A lysine on one strand of the target, a DUF2922 domain-containing protein from Alicyclobacillus, is the landmark of this site, which spans several strands and an adjacent helix. The binder is an antibody Fv. All structures and effects described here come from computation, and none has been confirmed by experiment.

Target: MATKTTLQMTFMTDQDKKVRINIPGPKAGLDANAVGQVMDLIVSKGIFAFPQGKIVKKVDAVQVSTDSTTLL

Starting Fv: VH: EVQLQQSGAELVRAGSSVKMSCKASGYTFSDSDVNWVKQRPGQGLEWIGYIVPDNGYKKYNEKFKGKTTLTVDKSSSTAYMQLRSLTSEDSAVYFCARKSFAFGGRLEEYWGQGTTLTVSS VL: DISMTQGTSSLSARLGDRVTISCRASQDIDNELNWYQQKPDGTVSLLIYYASRLASGVPSRFSGSGSGTDYSLTISTLEQEDIATYFCQQGFISSQTFGGGTKLEIK

The predicted pose of the binder on its target:
């Protein structure tokens, strides 16, 4: 049994495209305010380059957990 | 409590301009975009555009470019929509709406009560 | 632009009926579909987002389904307060569009 957790952050670009930034192993106990502030920094700093254009707003974020079971 | 309070009904002459407001409370205004939607009497919903309060980025429906200007005043947590060169086709109810930023897959969306615009000749 | 088609503009059903409202997009919208309810007094609220997720405070009798271009809103047991017009809306691209709406009446 293994649990894998990923924070998936979705943004909109100035070319009308959605782009996603995924963070593996996010810190436990993240709240909406903390995640929103990180996403706001990503929008304001413009440090990520995408073929789909410049990030102009945050859209949403989800924390996805996946459990794996080995079948023999 | 999240609220979007829109300005009162407007009766204006054709050819003039009008500016209506959408005042937000109960959340951090800069955390989400403000969308505007038109509904003509007896008809469906038509998206006008949105504005991102934090950086001022705007996206308009092509149909409304040239007709519409979206602005925000962050100090008063108020979004504005100006319509210019009014015609009878602009007579409608106009809504503002915002989505809360949701973490964990739940989303809340709040709509203002609507502003009725009547354009007279 | 992405057009949204609701095949039925008006539906009549009895209290307690299971009601399904359909919506078709002109292209694949990757489940970026919302459902809105507009009450007779003009009040608009979100019911379903991302095709199948309930918005906060929405009763569990509402559900959404579908993928690709074809989507549905279902009310499992129709109640009096569900008299409204229902709109689908795509958020796949920034130039959002709504379906024409389906007015639901009690017969």
């Amino acid at each position: 049994m293994a649990t894998k957790t990923t924070l998936q952050m979705t943004f909109m670009t100035d070319q009308d495209k959605k782009v996603r930034i995924n963070i593996p192993g996010p810190k436990a106990g993240l709240d909406a305010n903390a995640v929103g502030q990180v996403m706001d920094l990503i929008v304001s700093k413009g440090i990520f380059a995408f073929p789909q254009g410049k990030i102009v707003k945050k859209v949403d974020a989800v924390q996805v957990s996946t459990d794996s079971t080995t079948l023999l | 409590e999240v609220q979007l309070q829109q300005s009162g009904a407007e009766l204006v002459r054709a050819g003039s301009s009008v500016k209506m407001s959408c005042k937000a409370s109960g959340y951090t205004f800069s955390d989400s975009d403000v969308n505007w939607v038109k509904q003509r009497p007896g008809q469906g919903l038509e998206w006008i555009g949105y504005i991102v309060p934090d950086n001022g980025y705007k996206k308009y429906n092509e149909k409304f470019k040239g007709k519409t200007t979206l602005t925000v005043d962050k100090s008063s947590s108020t979004a504005y929509m100006q319509l210019r060169s009014l015609t009878s086709e602009d007579s409608a109810v106009y809504f503002c709406a915002r989505k809360s930023f949701a973490f964990g897959g739940r989303l809340e969306e709040y709509w203002g009560q609507g502003t009725t615009l009547t354009v007279s000749s | 632009d992405i057009s949204m088609t609701q095949g039925t503009s008006s539906l009549s059903a009895r209290l307690g009926d299971r009601v399904t409202i359909s919506c078709r997009a002109s292209q694949d919208i990757d489940n970026e579909l919302n459902w809105y309810q507009q009450k007779p007094d003009g009040t608009v609220s979100l019911l379903i987002y991302y095709a199948s997720r309930l918005a906060s405070g929405v009763p569990s009798r509402f559900s959404g389904s579908g993928s690709g271009t074809d989507y549905s809103l279902t009310i499992s047991t129709l109640e009096q307060e569900d008299i409204a017009t229902y709109f689908c809306q795509q958020g796949f691209i920034s130039s959002q569009t709504f379906g024409g709406g389906t007015k639901l009446e009690i017969k």

Heavy- and light-chain residues carry the prefixes H: and L:, target residues carry none, and numbering is sequential along each chain.

At the start, that lysine, Lys57, sits against H:Tyr50 and H:Val52 and pairs with H:Asp33. In CDR-H3, H:Phe101 and H:Phe103 lie between helix and strand, while the light chain reaches Asp16 and Lys18. Each design is built on the baseline, the best design so far, and compared with it.

## Design 1

Taken as a whole, the H:D31Q/H:Y57G variant is predicted to bind less tightly than the baseline. H:Asp31, in CDR-H1, lies near the like-charged Asp40 and makes a backbone hydrogen bond to Lys58, while H:Tyr57, in CDR-H2, rests against Asp14 and Val56. The variant cannot be placed reliably on the target, so its contacts are unknown. Losing the ring is a plausible cost, but the substitutions cannot be separated.

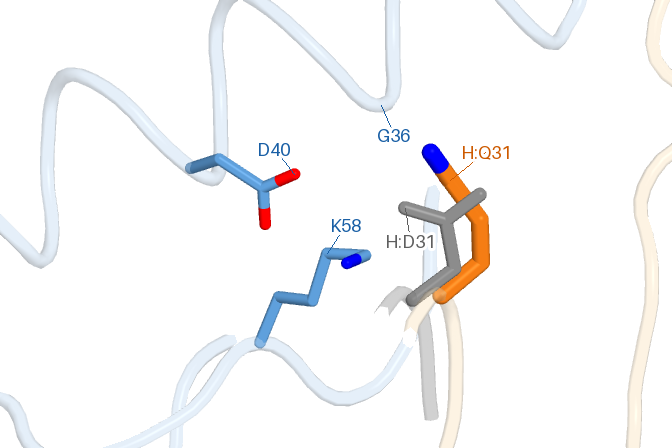
H:D31Q near Gly36, Asp40 and Lys58, with the old side chain gray, the new one orange and target residues blue. Only one of the repeated predictions is pictured each time, with dashes for its possible hydrogen bonds; only those that persist from model to model count as bonds in the text.

## Design 2

Computed against the baseline, L:F92E is flat for binding. This CDR-L3 position only grazes Lys18 with either side chain, so the glutamate finds no salt bridge here. The starting design stays the baseline.

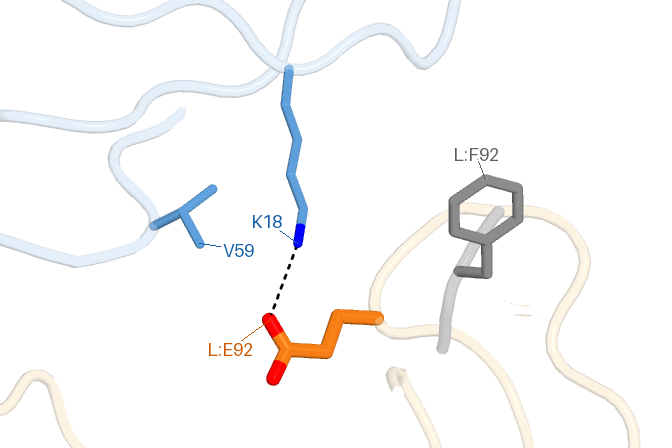
L:F92E with Lys18 and Val59, the old binder overlaid on the new pose.

## Design 3

The verdict on H:D54I/H:K99E is improved predicted binding. In CDR-H2, H:Asp54 sits close to Asp40 on the helix, and isoleucine replaces that like-charge pairing with packing against Asp40 and Ser44. H:99, in CDR-H3, makes no lasting contact in either form here, and a few contacts elsewhere lapse. Relieving repulsion is the likeliest explanation, though neither change is tested alone. Both pass into the new baseline.

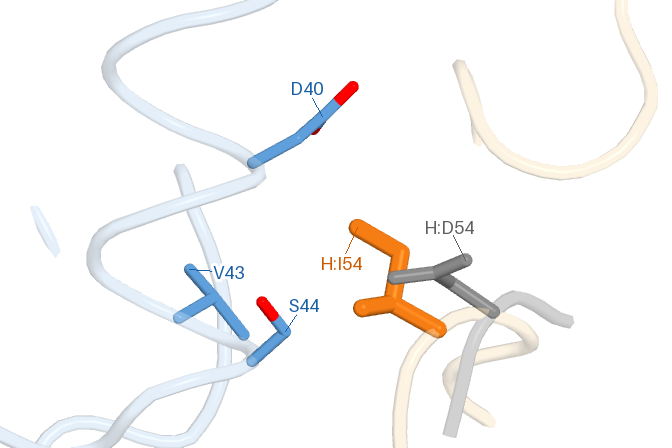
H:D54I beside Asp40, Val43 and Ser44.

## Design 4

On its own, H:G105L is expected to bind less tightly than the baseline. Neither residue holds a contact with the target, so the interface offers no explanation. CDR-H3 may need glycine's backbone freedom at this point.

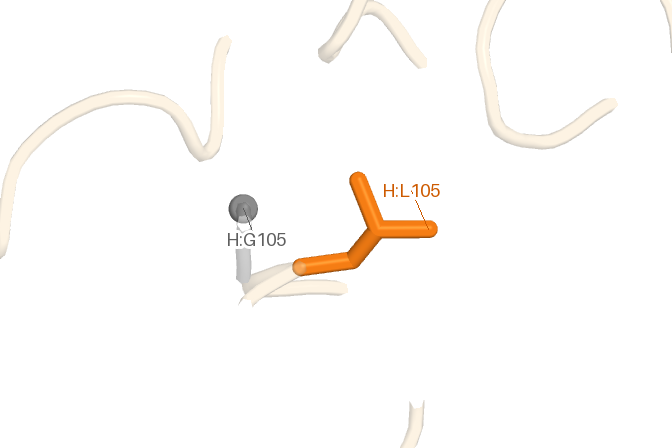
H:G105L, with no target residue close enough to draw.

## Design 5

For H:A102G, the computed effect on binding is neutral. The alanine has no stable contact, whereas glycine lets the CDR-H3 backbone hydrogen bond to the backbone of Val59 and Ala61. Added flexibility may offset those bonds, and the substitution is not kept.

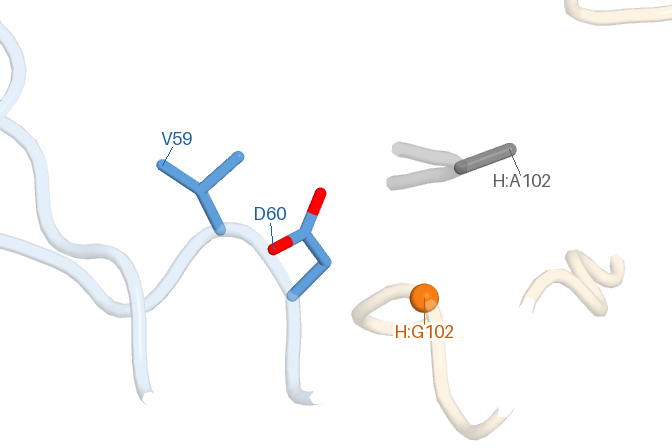
H:A102G with Val59 and Asp60, the old binder overlaid on the new pose.

## Design 6

The prediction for H:Y50N/H:Y57F is reduced binding. Phenylalanine at H:57 preserves the contacts with Asp14 and Val56, but asparagine at H:50 only brushes Lys57, which the tyrosine lies against. That points to the lost H:50 ring, although the missing hydroxyl at H:57 could contribute.

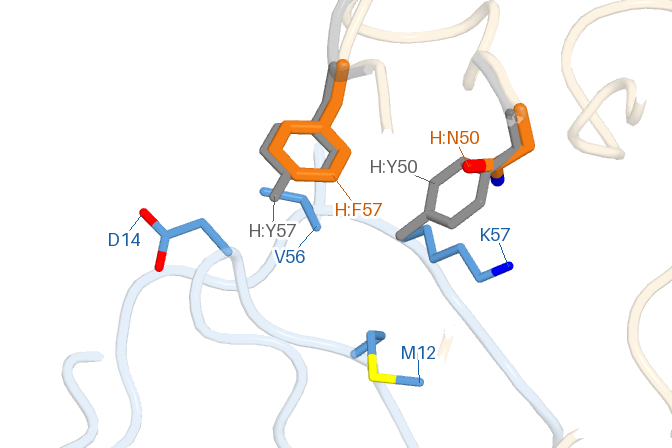
H:Y50N/H:Y57F with Met12, Asp14, Val56 and Lys57.

## Design 7

Taken alone, the H:D31S variant may well bind more tightly than the baseline, the prediction suggests. Serine removes the remaining like-charge pairing with Asp40, and the backbone hydrogen bond to Lys58, absent from the baseline, returns. This single change supports the idea that Asp40 disfavors acidic neighbors, and suggests that removing this charge was not what hurt design 1. It joins the baseline.

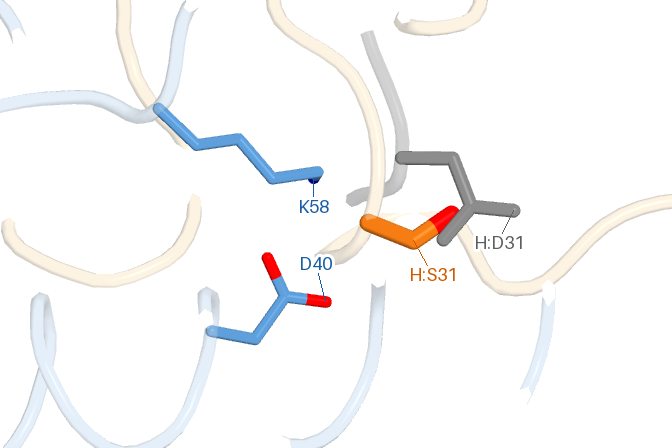
H:D31S beside Asp40 and Lys58.

## Design 8

Computed against the baseline, H:F103I/L:S94A is negative for binding. The phenylalanine spans Leu7, Asp31, Ala32, Val35, Ala61 and Val62 of the target, while the smaller isoleucine reaches only Ala32 and Val35. In CDR-L3, alanine still touches Asp16 but gives up the serine's hydrogen bond. Either loss could account for the result.

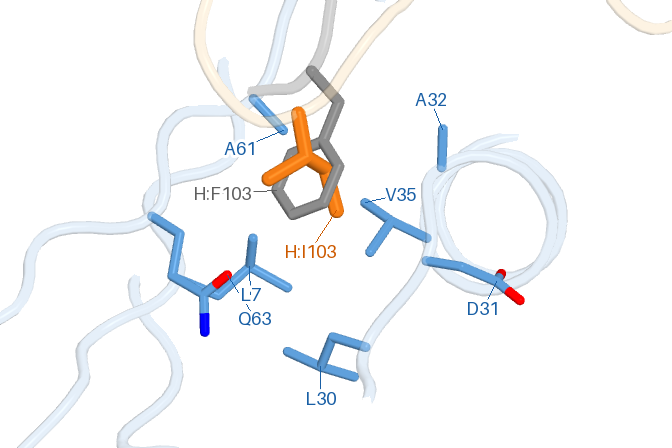
H:F103I among target residues including Leu7, Ala32, Val35 and Ala61.

## Design 9

The verdict on H:S30T is essentially unchanged predicted binding. The serine in CDR-H1 has no regular partner, and threonine just skims Asp40. An extra methyl at the rim seems to add little, and the baseline stands.

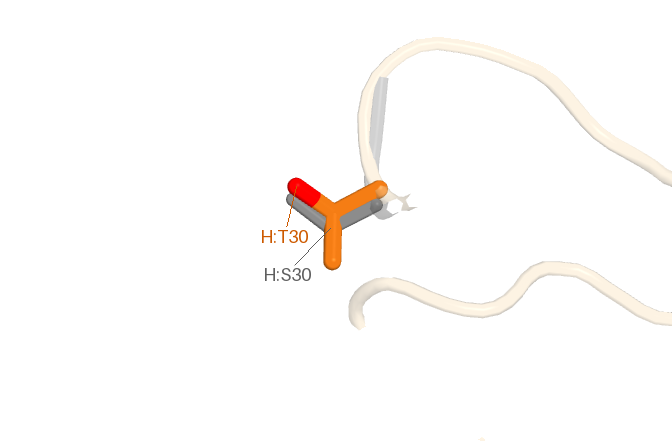
H:S30T, with no target residue near enough to show.

## Design 10

By itself, H:Y57K is predicted to bind far less tightly than the baseline. Lysine keeps the contact with Val56 but loses Asp14, forming no salt bridge despite the opposite charge. This spot appears to want a broad ring, for which a flexible charged chain is a poor replacement.

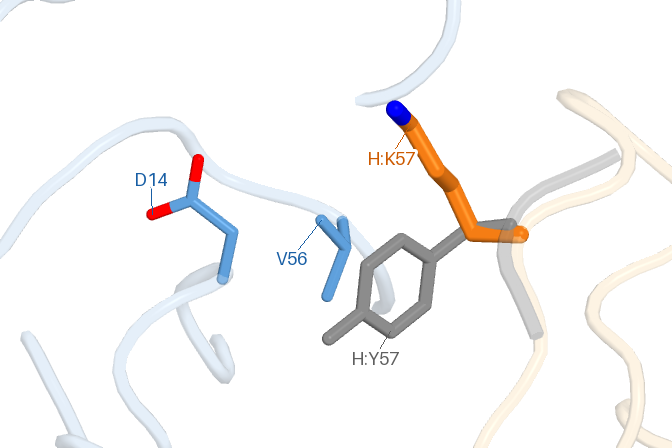
H:Y57K with Asp14 and Val56.

## Design 11

For H:I54T/H:Y57H, the computed outcome is strongly negative for binding. In the baseline, H:Ile54 lies against Asp40, Val43 and Ser44, and the shorter threonine hardly reaches them. Histidine, like lysine, holds Val56 and loses Asp14. Both positions become smaller and more polar, and the cost cannot be divided between them.

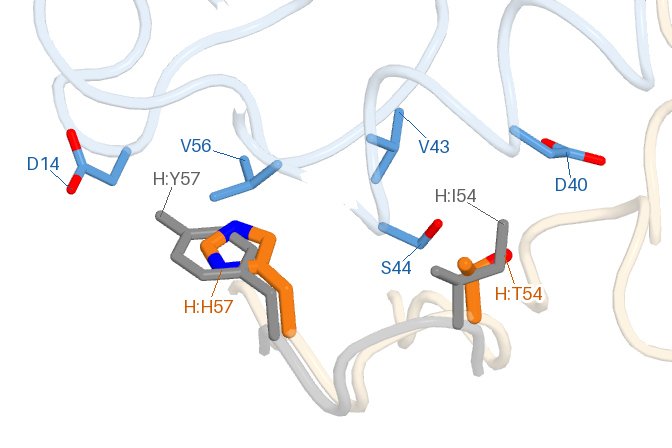
H:I54T/H:Y57H with Asp14, Asp40, Val43, Ser44 and Val56.

## Design 12

The prediction for H:G104R/H:E108L is improved binding. Where glycine has no persistent contact, arginine extends from CDR-H3 across the strands, forming a salt bridge with Asp60 and a hydrogen bond to Gln8, and lying against Asp60 and Val62. It also approaches the like-charged Arg20. H:Phe101 trades its Asp60 contact for a backbone hydrogen bond with Ala61, and H:Arg106 settles against Val59.

H:108 stays clear of the target in both forms, so the arginine is the probable source of the gain, though it is not isolated. Both substitutions enter the baseline.

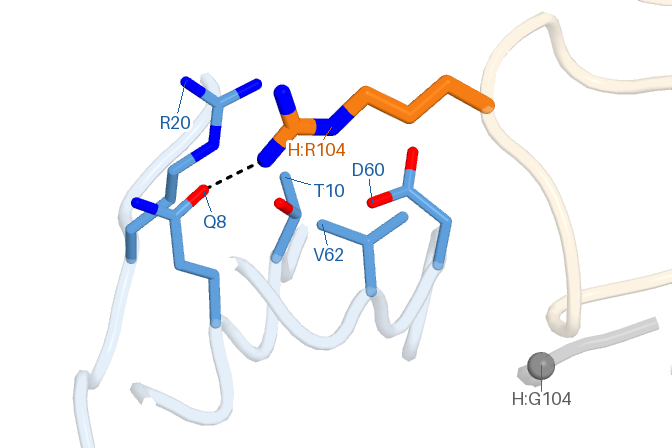
H:G104R with Gln8, Thr10, Arg20, Asp60 and Val62, the old binder overlaid on the new pose.

## Design 13

Taken alone, the H:Y50S variant is expected to bind far less tightly than the baseline. Serine loses the contact with Lys57, whose aliphatic stem is well suited to lying along an aromatic ring. The hydrogen bonds from H:Phe101 to Ala61 and H:Arg104 to Gln8 also go. A hydroxyl without the ring is apparently not enough.

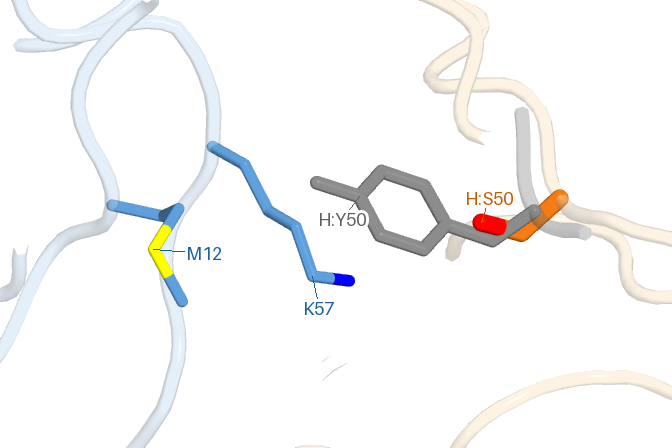
H:Y50S with Met12 and Lys57.

## Design 14

Computed against the baseline, H:Y50G/H:G105M is strongly negative for binding. Glycine at H:50 leaves Lys57 without the ring, and methionine at H:105 loses a faint contact with Asp60. A salt bridge between H:Lys59 and Asp16 and the backbone bond to Ala61 also disappear. Designs 4 and 13 suggest that both positions could contribute.

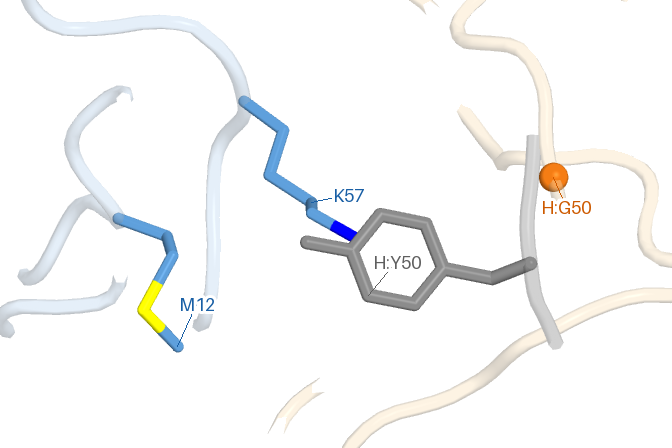
H:Y50G with Met12 and Lys57.

## Design 15

The verdict on H:A102G/H:R106N is about the same predicted binding. Glycine again bonds to the Val59 backbone, while asparagine sheds both the arginine's proximity to the like-charged Lys57 and its packing against Val59. Nearby, H:Arg104 gains a backbone hydrogen bond to Lys18 and loses its bond to Gln8. Gains and losses seem to cancel, and neither substitution is kept.

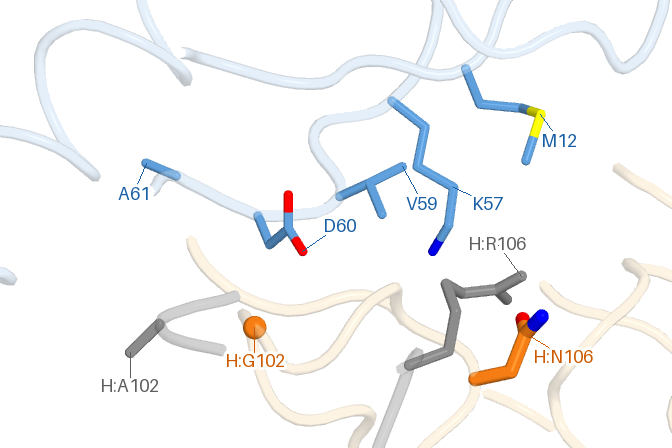
H:A102G/H:R106N with Met12, Lys57, Val59, Asp60 and Ala61.

## Design 16

Taken together, H:A102G/L:F92E is predicted to bind about as tightly as the baseline. This time the glutamate forms a salt bridge with Lys18, replacing a backbone hydrogen bond, while H:102 only grazes Ala61 in either form. The H:Lys59 bridge to Asp16 and the bonds to Ala61 and Gln8 are lost, perhaps offsetting the new pair. The baseline is unchanged.

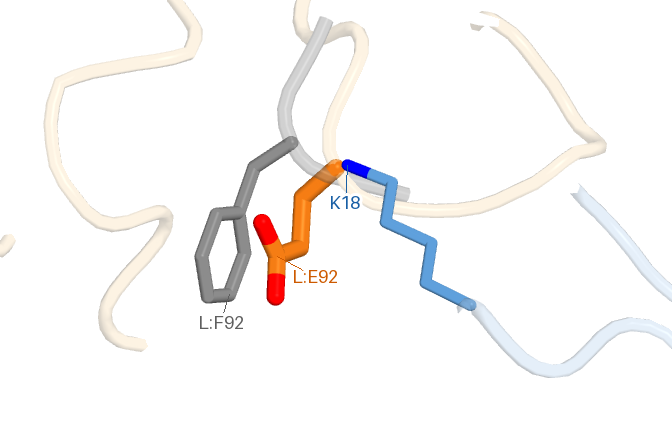
L:F92E beside Lys18.

## Design 17

For L:I93S, the computed outcome is flat for binding. The isoleucine in CDR-L3 has no consistent contact, and serine comes only marginally against Met12. Some CDR-H3 contacts shift, but the position itself looks peripheral, and the change is not kept.

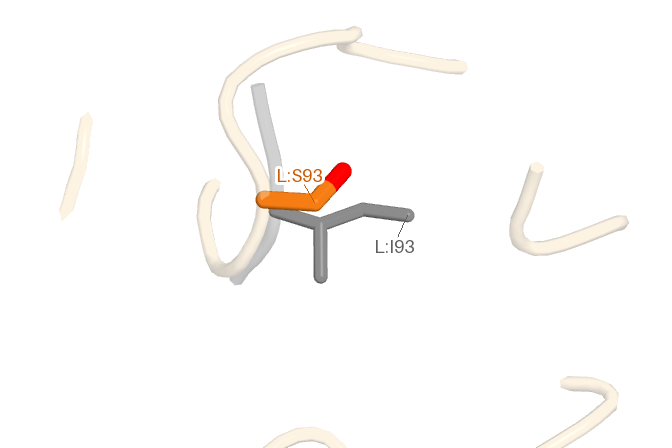
L:I93S, with no target residue within drawing range.

## The resulting Fv

The best overall is design 12, which carries H:D31S/H:D54I/H:K99E/H:G104R/H:E108L. It is predicted to bind far better than the starting Fv, with moderate confidence in the modelled interface.

Final Fv: VH: EVQLQQSGAELVRAGSSVKMSCKASGYTFSSSDVNWVKQRPGQGLEWIGYIVPINGYKKYNEKFKGKTTLTVDKSSSTAYMQLRSLTSEDSAVYFCARESFAFRGRLLEYWGQGTTLTVSS VL: DISMTQGTSSLSARLGDRVTISCRASQDIDNELNWYQQKPDGTVSLLIYYASRLASGVPSRFSGSGSGTDYSLTISTLEQEDIATYFCQQGFISSQTFGGGTKLEIK

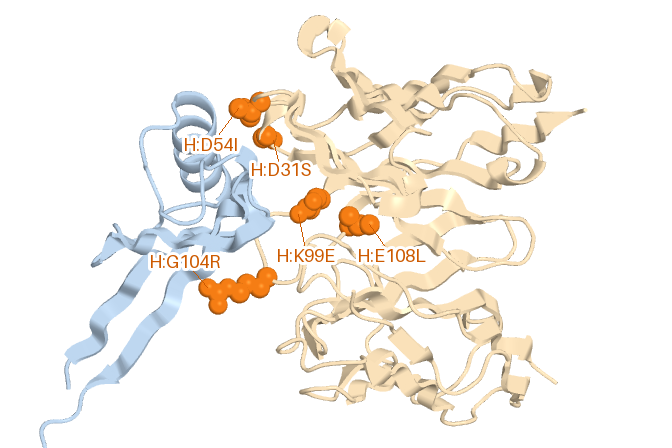
The final complex, with the target pale blue, the binder pale orange and the substituted side chains as orange spheres.

The predictions favor a binder that surrounds Lys57, with tyrosine at H:50, valine alongside at H:52, and salt bridges from H:Asp33 and, in the final model, H:Glu99. They favor another large ring at H:57 to cover Asp14 and Val56. Facing Asp40 they prefer uncharged residues: a small serine at H:31 and a hydrophobic isoleucine at H:54.

In CDR-H3, the favored arrangement has H:Phe101 against Gly36, Met39 and Lys58, arginine at H:104 reaching Asp60 and Gln8, and glycine at H:105. H:Phe103 is best retained on the evidence of a paired substitution, though it makes no steady contact in the final model. At the edge, H:Lys59 and L:Ser94 engage Asp16, and L:Glu32 pairs with Lys18.

The predictions argue against acids near Asp40, small replacements at H:50, lysine or probably histidine at H:57, and bulk at H:105. The changes tried at H:30, H:102, L:92 and L:93 bring no computed benefit, even when they add a hydrogen bond or salt bridge.